Interface mutations in a nanobody designed against a minor capsid protein

The starting design is a 120-residue nanobody that sits against strands and loops of a minor capsid protein from the Terrabacteria group, using all three CDRs and part of its framework.

Target sequence: MSGIRPIPKRLLIHSVEYEEYIQDDRWGDSFAPPVTIEFVRMEPATAMNRNTTREEVVAQHVLFIDRVFSKPFVQMKEKSKVTFQGKEYEVHKVNVHYTFGPDPHHYEVELV

Starting nanobody sequence: QVQLVESGGGLVQPGGSLRLSCAASGFTISDYLTTWVRQAPGKGPEWIAVIASETNIWRTDSTKGRFTISRDNAKNTLYLQMTSLKPEDTALYYCAKLAELGDDWDGNYRGPGTQVTVSS

Predicted complex (target, then binder):
């Protein structure tokens, strides 16, 4: 932890609303009630060619969530809804970045 | 493995109070969204409250502020303080862990529930 710095707080200037996707046939398609995640960073994604062995999905944004500064530090679930500045996005992929221990350093969440 | 075990339910008269507890193991409760949900007989599940942090809580309007979610991170335990209980609050109350990749709602990430019965 001490050898790997968190994302600088001055870069974590955004907040998003998060509604987790619920996979329960008894409940039907649903989302958990919204909560706010503060001190995050929304970045426009550059279009990237991904590995050609899989279907390519181009994220619109990448959402950075930092263990130290983001409140809360929550690992998002795929298919969940993220709202930023009145626009809704779907969580497509969550990339977990570790350092030297078992605890994640930060998440990079690909939104579509 | 993730486990959630609710306790504190029971039979209570209208106007009474209960505190429900949810003991969590296999994960650190403060790293996740956690929630209380209730299900009355013949009805679908109803979200009661979601806690992201002590200052970041969603609560349903339907209980009109009578129920308060909280947690004790040192005990890895989620709570629901219920006051001014009414017969319509009769339900199975269960806690759940949210916000993990690959999680299914069904059974793996919620407890078996604790029954609350409000009757004279």
């Amino acid at each position: 932890m001490s050898g790997i710095r968190p994302i600088p707080k001055r870069l974590l200037i955004h907040s998003v609303e998060y509604e987790e996707y619920i996979q329960d046939d008894r409940w039907g398609d649903s989302f958990a009630p919204p909560v706010t995640i503060e001190f995050v960073r929304m970045e426009p994604a550059t279009a990237m060619n991904r590995n050609t062995t899989r279907e390519e999905v181009v994220a619109q944004h990448v959402l950075f969530i930092d263990r130290v500064f983001s409140k809360p530090f929550v690992q998002m679930k795929e298919k969940s809804k993220v709202t930023f500045q009145g626009k809704e996005y779907e969580v497509h992929k969550v990339n977990v970045h570790y350092t030297f221990g078992p605890d994640p350093h930060h998440y990079e969440v690909e939104l579509v | 493995q993730v486990q959630l075990v609710e306790s504190g339910g029971g039979l209570v008269q209208p106007g009474g109070s209960l505190r429900l507890s949810c003991a969590a193991s296999g994960f650190t409760i403060s790293d996740y969204l956690t929630t209380w949900v209730r299900q009355a007989p013949g009805k679908g599940p109803e979200w009661i409250a979601v806690i992201a942090s002590e200052t970041n809580i969603w609560r349903t309007d339907s209980t009109k502020g009578r129920f308060t979610i909280s947690r004790d991170n040192a005990k890895n335990t989620l709570y629901l303080q219920m006051t001014s209980l009414k017969p319509e609050d009769t339900a199975l109350y269960y806690c759940a862990k949210l916000a993990e990749l690959g999680d299914d709602w069904d059974g793996n990430y919620r407890g078996p529930g604790t029954q609350v019965t409000v009757s004279s």

All structures and outcomes here are computed predictions, untested by experiment. Numbering is sequential along each chain and follows no antibody scheme. Target residues are labelled as such, and all others belong to the binder.

Framework residues V37, P45 and W47 gather around target W27, joined by W105 of CDR3. In CDR2, V50, A52 and W58 cover target P33, P34, V35 and P72, while L33 of CDR1 meets target Y18, V35 and V74. The CDR3 backbone forms hydrogen bonds to target E20 and K77. Each mutant is made from the template, meaning the best design so far, and compared with it.

W105->S + D106->N raises predicted affinity and becomes the template. In CDR3, W105 lies against target I22, D24 and W27, and D106 grazes target R26, whereas neither replacement holds a lasting contact. The contacts do not explain the gain.

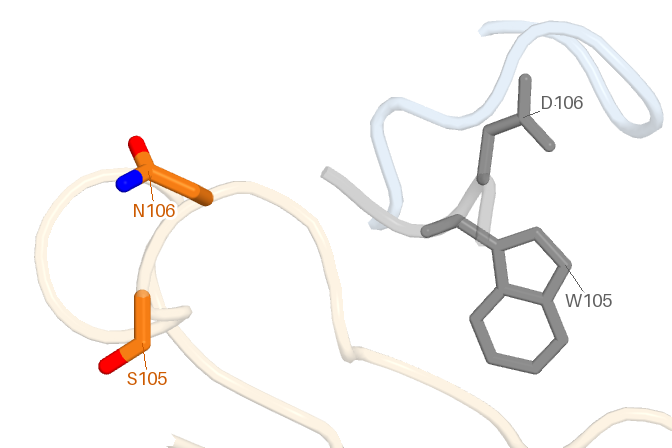
W105->S + D106->N is shown with the old binder laid onto the new pose, old side chains in gray and new in orange; target residues, blue in close-ups, are too distant to be drawn here. Throughout, dashed lines are the polar contacts of just the one model drawn; the text counts only contacts that most of the models share.

The predicted effect of L33->Y + N56->S on binding is strongly detrimental. In the template, L33 occupies the hydrophobic patch at target Y18, V35 and V74, and N56 of CDR2 hydrogen-bonds to the backbone of target T36. The mutant cannot be placed reliably. Tyrosine may crowd the patch or serine may fall short of the backbone, but the two cannot be separated.

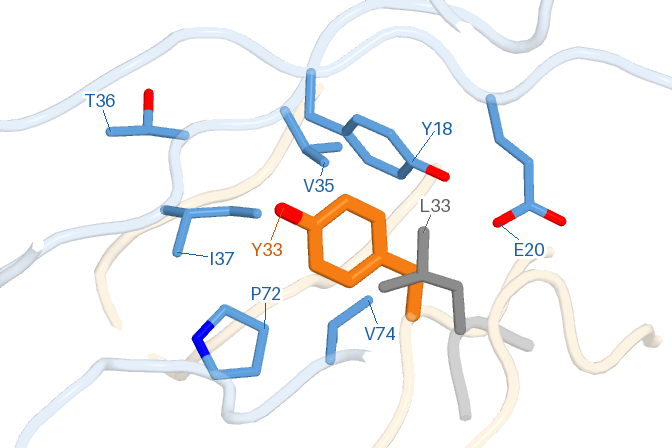
L33->Y is shown with target Y18, V35, P72 and V74.

V50->I + N56->Y is expected to lower affinity sharply. Both mutations enlarge CDR2 side chains that already touch the target, V50 at target P33 and V35, and N56 at target T36. No dependable binding mode emerges, so crowding and loss of the asparagine hydrogen bond are only plausible causes.

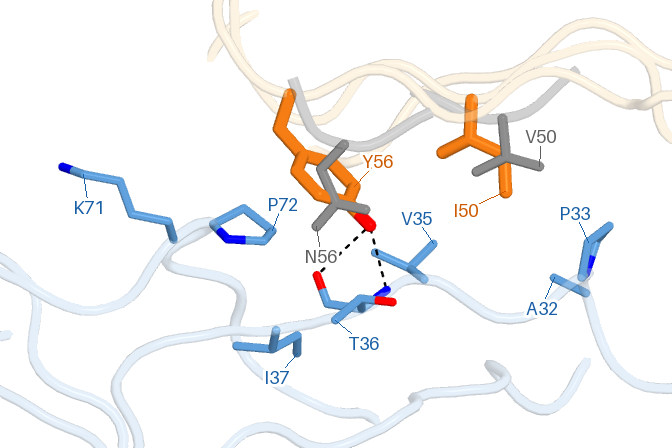
V50->I + N56->Y is shown with target P33, V35, T36 and P72.

The mutant carrying W58->L + E100->G + D103->N + S105->D far outperforms the template in predicted binding and replaces it. In CDR2, L58 keeps the tryptophan's contacts with target P33 and P34. In CDR3, E100 gives up its place against target K77, G100 pairs its backbone with that of target Q75, and D105 forms a salt bridge to target K77 where serine had no stable partner. N103 only brushes target Q75 and Y107.

The binder also shifts. W47 gains a hydrogen bond to the backbone of target F31, Y94 reaches target W27 and L101 meets target V74, while L33 leaves target Y18 and V35 and A52 leaves target V35. Glycine may let the loop settle closer while aspartate complements the lysine, although no single mutation can be credited.

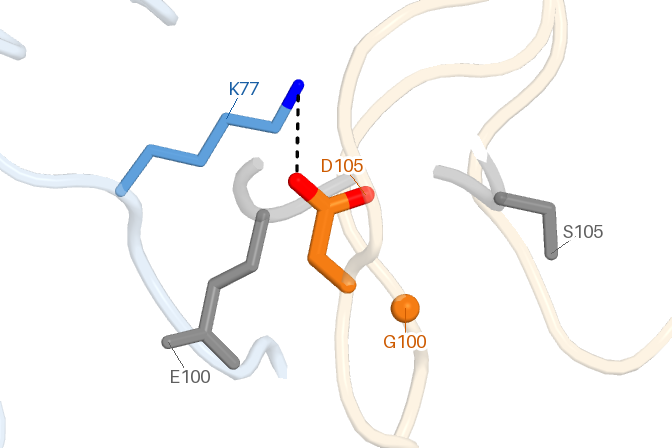
E100->G and S105->D are shown with target K77, the old binder laid onto the new pose.

L98->G + A99->S + G102->F + N103->D greatly lowers predicted affinity. In the template, L98 and the backbone of A99 engage target E20, G102 makes backbone hydrogen bonds with target F73 and Y107, and N103 is peripheral. The mutant's placement is uncertain. Stripping away the leucine side chain or adding a ring at the glycine could each unsettle CDR3.

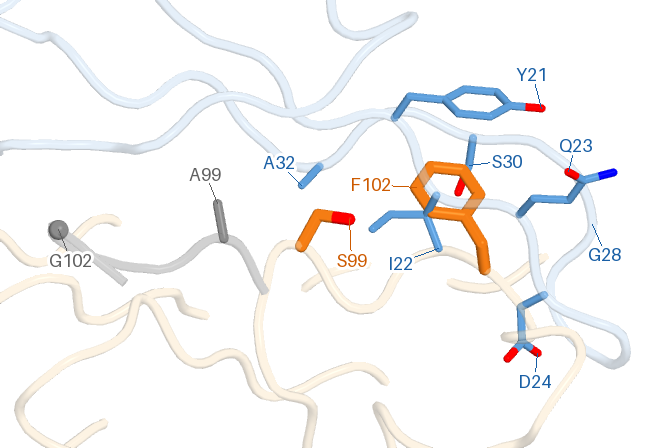
G102->F and A99->S are laid onto the template's pose, with target Y21, I22, Q23 and D24.

The computed effect of L98->G + D105->S on binding is severely unfavorable. L98 rests on target E20 and D105 pairs with target K77, but neither smaller residue keeps a stable contact. The binder moves, gaining contacts at target V35 and T36 as V37 and W47 come away from target W27. One or both CDR3 side chains may therefore help hold the framework in position.

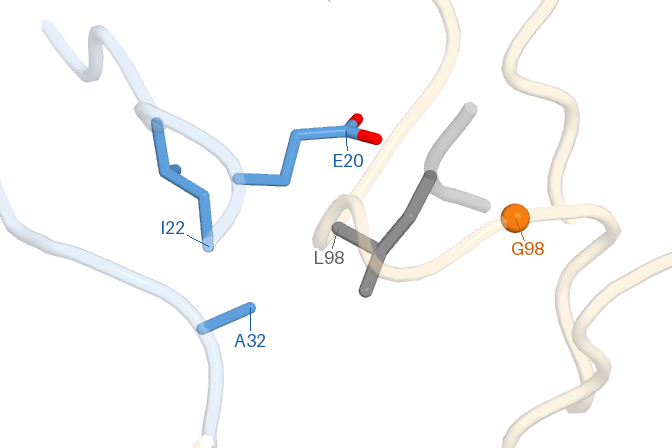
L98->G is shown with target E20, I22 and A32.

G100->H + G102->Y is expected to weaken binding greatly. The template's two CDR3 glycines pair with the backbone of target Q75 and F73, and the mutant has no trustworthy pose. Glycine permits close approach and backbone angles that other residues disfavor, so the rings may obstruct this pairing.

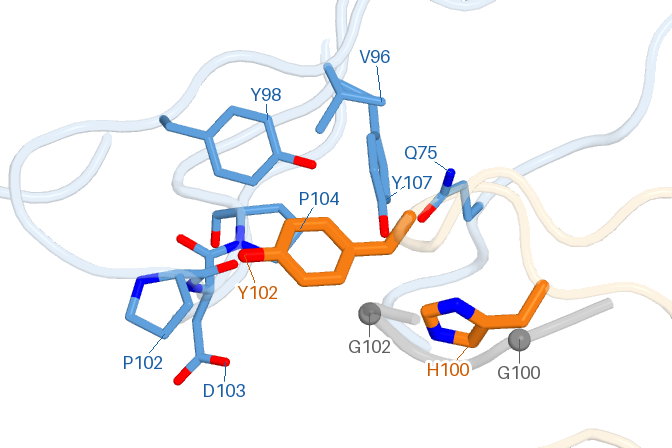
G100->H + G102->Y is laid onto the template's pose, with target Q75, Y98, P104 and Y107.

With L58->F + G100->R + L101->F + D105->G, the binder falls far below the template in predicted binding. F58 still covers target P33 and P34, and R100 keeps the backbone bond with target Q75, so that bond does not strictly require glycine. Residue 101, however, moves from target V74 to target F73, whose backbone no longer pairs with G102. Target K77 loses both its salt bridge with residue 105 and its hydrogen bond with N108. These losses seem to outweigh the contacts regained by L33 and N56.

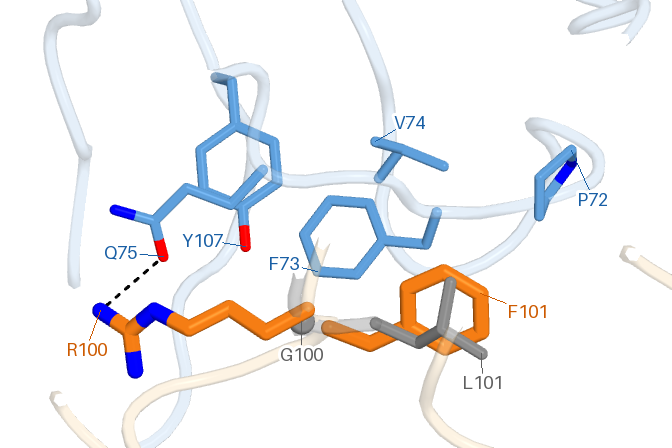
L101->F and G100->R are shown with target F73, V74, Q75 and Y107.

L33->F + D104->S sharply reduces modelled affinity. In CDR1, leucine touches only target V74, whereas phenylalanine also reaches target Y18, V35 and P72. In CDR3, the hydrogen bond from D104 to target Q75 gives way to a glancing contact. The ring may fit poorly despite its wider reach, or the lost bond may matter. Either way, broader contact does not guarantee a better design.

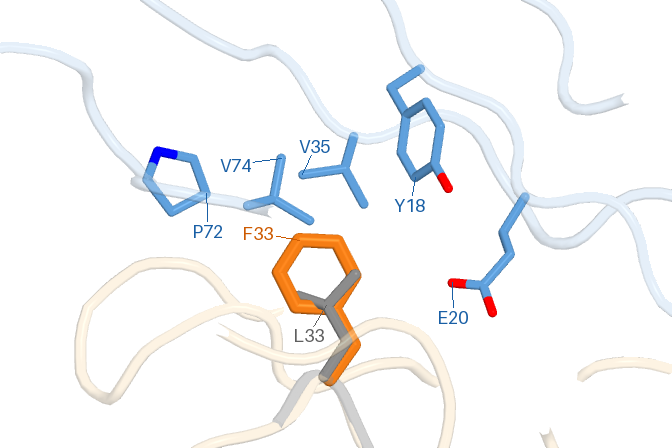
L33->F is shown with target Y18, V35, P72 and V74.

The predicted effect of V50->W + A99->K on binding is highly detrimental. V50 sits against target P33 and V35, and A99 bonds to target E20 through its backbone. Lysine might seem a natural partner for that glutamate, but the mutant finds no convincing pose, perhaps because one or both sites lack room for a large side chain.

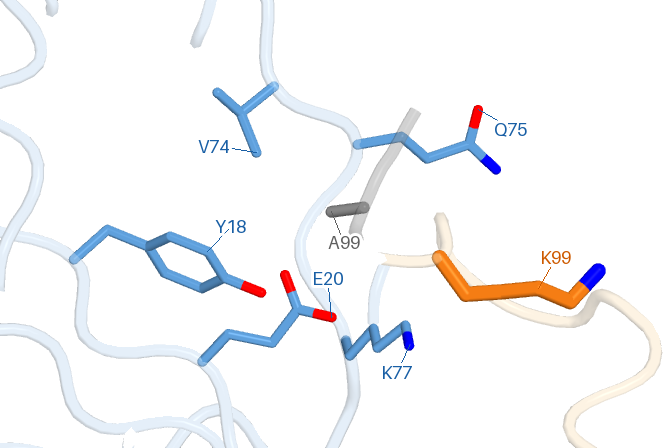
A99->K is laid onto the template's pose, with target Y18, E20, Q75 and K77.

L58->I + D104->Y is expected to raise affinity, and both mutations are carried forward. Residue 58 moves from target P33 and P34 to target V35, a hydrophobic partner that may suit the branching of isoleucine. Y104 loses the aspartate's hydrogen bond and only skims target Q75, but N106 now lies against that glutamine and bonds to its backbone, while N108 gains a hydrogen bond to target E20. Any benefit from the tyrosine is probably indirect.

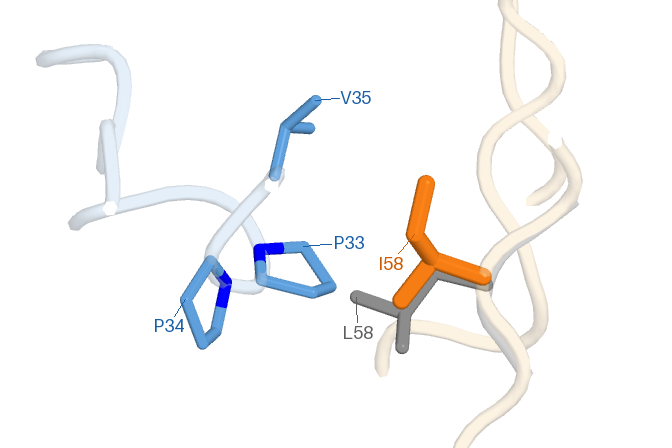
L58->I is shown with target P33, P34 and V35.

The mutant carrying L98->I + G102->S + N103->D + N106->Y greatly underperforms the new template in predicted binding. These CDR3 mutations fall on the contact of L98 with target E20 and I22, the backbone bonds of G102 with target R67, F73 and Y107, and the bond of N106 to target Q75, as well as the lightly engaged N103. Without a reliable pose, the loss cannot be traced to any one site.

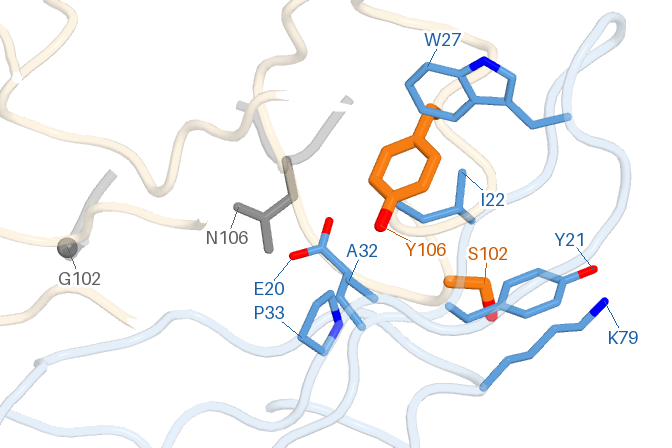
G102->S and N106->Y are laid onto the template's pose, with target E20, I22, W27 and K79.

I58->W + L101->I + N103->T + N108->D lowers predicted affinity by a wide margin. Residue 58 returns from target V35 to target P33 and P34, residue 101 slides from target V74 to target P72 and F73, and residue 103 stays marginal. Neutral N108 hydrogen-bonds to both target E20 and K77. Aspartate forms a salt bridge with the lysine but brings negative charge close to the glutamate, which may contribute to the decline.

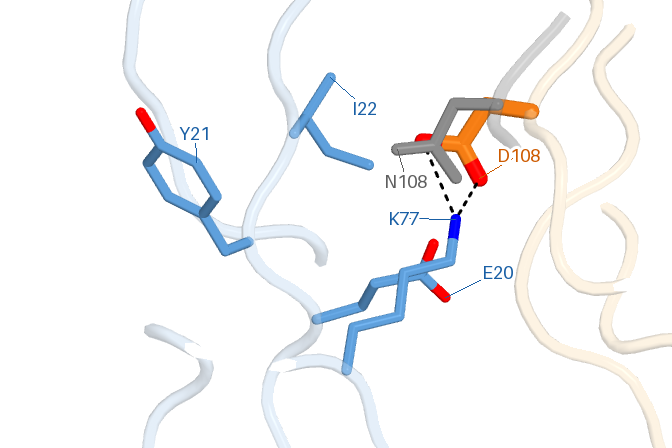
N108->D is shown with target E20, Y21, I22 and K77.

The modelled effect of L33->I + L98->I + G100->Q + N108->I on binding is strongly adverse. I33 keeps target V74, but I98 holds only target I22, and Q100 loses the backbone pairing with target Q75. I108 cannot make the amide's hydrogen bonds and lies instead against target I22, D24 and W27, while W47 parts from target W27 and F31. The new packing appears to be a poor exchange for these losses.

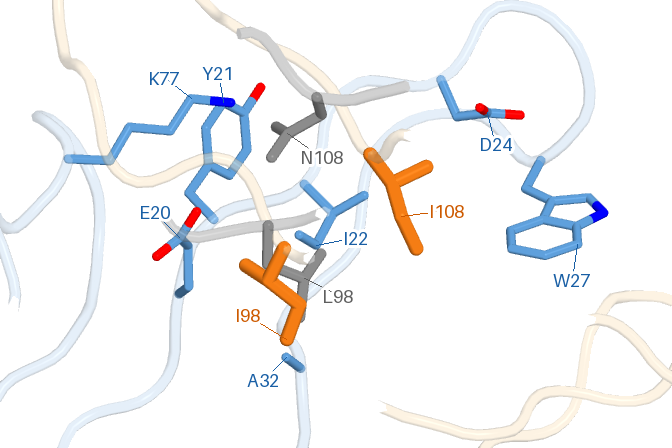
N108->I and L98->I are shown with target E20, I22, D24, W27 and K77.

A52->R + N103->D is expected to reduce affinity steeply. The small A52 of CDR2 rests on target P72, and N103 lightly touches target Q75 and Y107. The mutant's pose is unresolved. Arginine may be too long for the site, but the other mutants containing N103->D also lack a reliable pose, so arginine cannot be singled out.

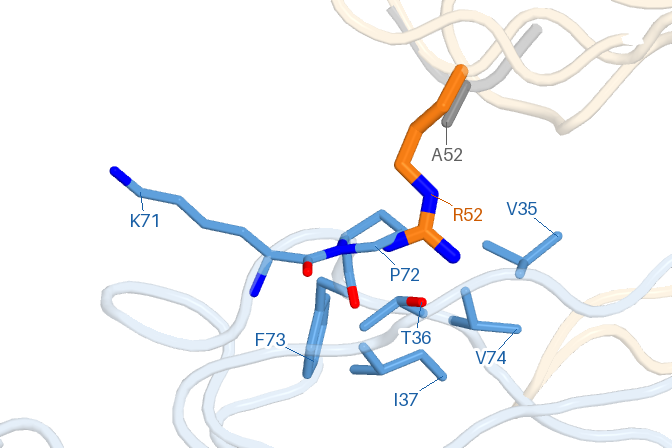
A52->R is laid onto the template's pose, with target V35, K71, P72 and F73.

Carrying I58->W + N108->D, the binder trails the template by far in predicted binding. W58 again exchanges target V35 for target P33 and P34, and D108 again pairs with target K77 while sitting near the like charge of target E20. L33 also leaves target V74, and W47 leaves target F31. This pair is thus enough for a large predicted loss without mutations at 101 and 103.

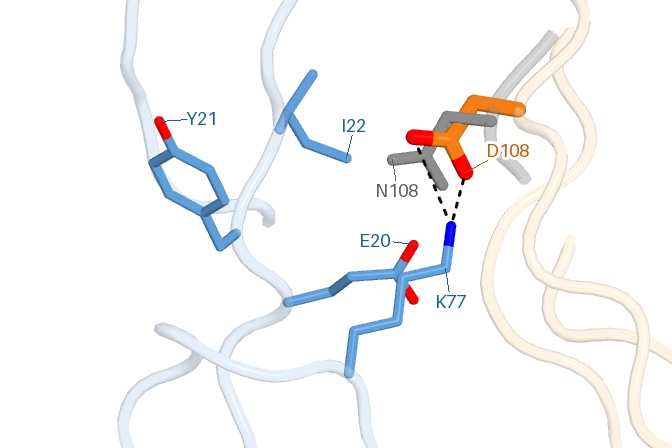
N108->D is shown in this double mutant with target E20, Y21, I22 and K77.

I58->V + N108->R lowers predicted affinity. V58 keeps target V35 and adds target P34. R108 forms a salt bridge with target E20 but gives up target K77, and the bonds from G102 and N106 to the backbone of target F73 and Q75 disappear. A neutral amide may suit the space between opposite charges better than either charge does, although every mutation at 108 comes with another change.

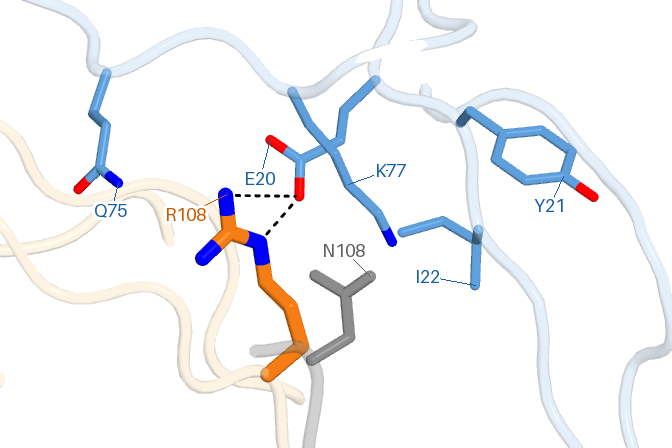
N108->R is shown with target E20, I22, Q75 and K77.

The best design overall is the template established by L58->I + D104->Y. It differs from the start by W58->I + E100->G + D103->N + D104->Y + W105->D + D106->N, has a confidently modelled interface, and is predicted to bind far better.

Final nanobody sequence: QVQLVESGGGLVQPGGSLRLSCAASGFTISDYLTTWVRQAPGKGPEWIAVIASETNIIRTDSTKGRFTISRDNAKNTLYLQMTSLKPEDTALYYCAKLAGLGNYDNGNYRGPGTQVTVSS

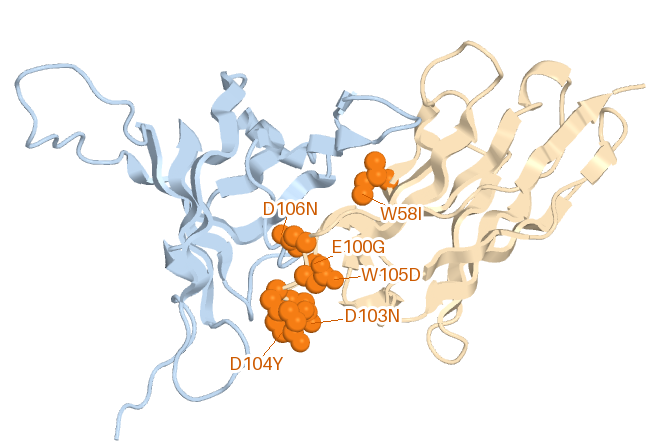
The whole final complex is shown with the target in pale blue, the binder in pale orange and the side chains that differ from the start as orange spheres.

Against this target, the predictions favor a binder that surrounds target W27 with hydrophobic and aromatic framework residues, here V37, P45, W47 and Y94. Compact aliphatic side chains suit the neighboring surface, with V50 on target P33, I58 on target V35, A52 on target P72, L33 and L101 on target V74, and L98 on target E20 and I22.

In CDR3, they favor glycines at 100 and 102 for backbone pairing with target Q75 and F73, an amide at 106 for target Q75, and a neutral hydrogen-bonding residue at 108 between target E20 and K77. Aspartate is favored at 105, although its salt bridge is not among the final design's contacts. The changes to avoid are added bulk at 33, 50, 52, 58 and 99 through 102, replacement of L98, and charged or purely hydrophobic side chains at 108. Because every mutant combines mutations, each preference remains an inference about its position.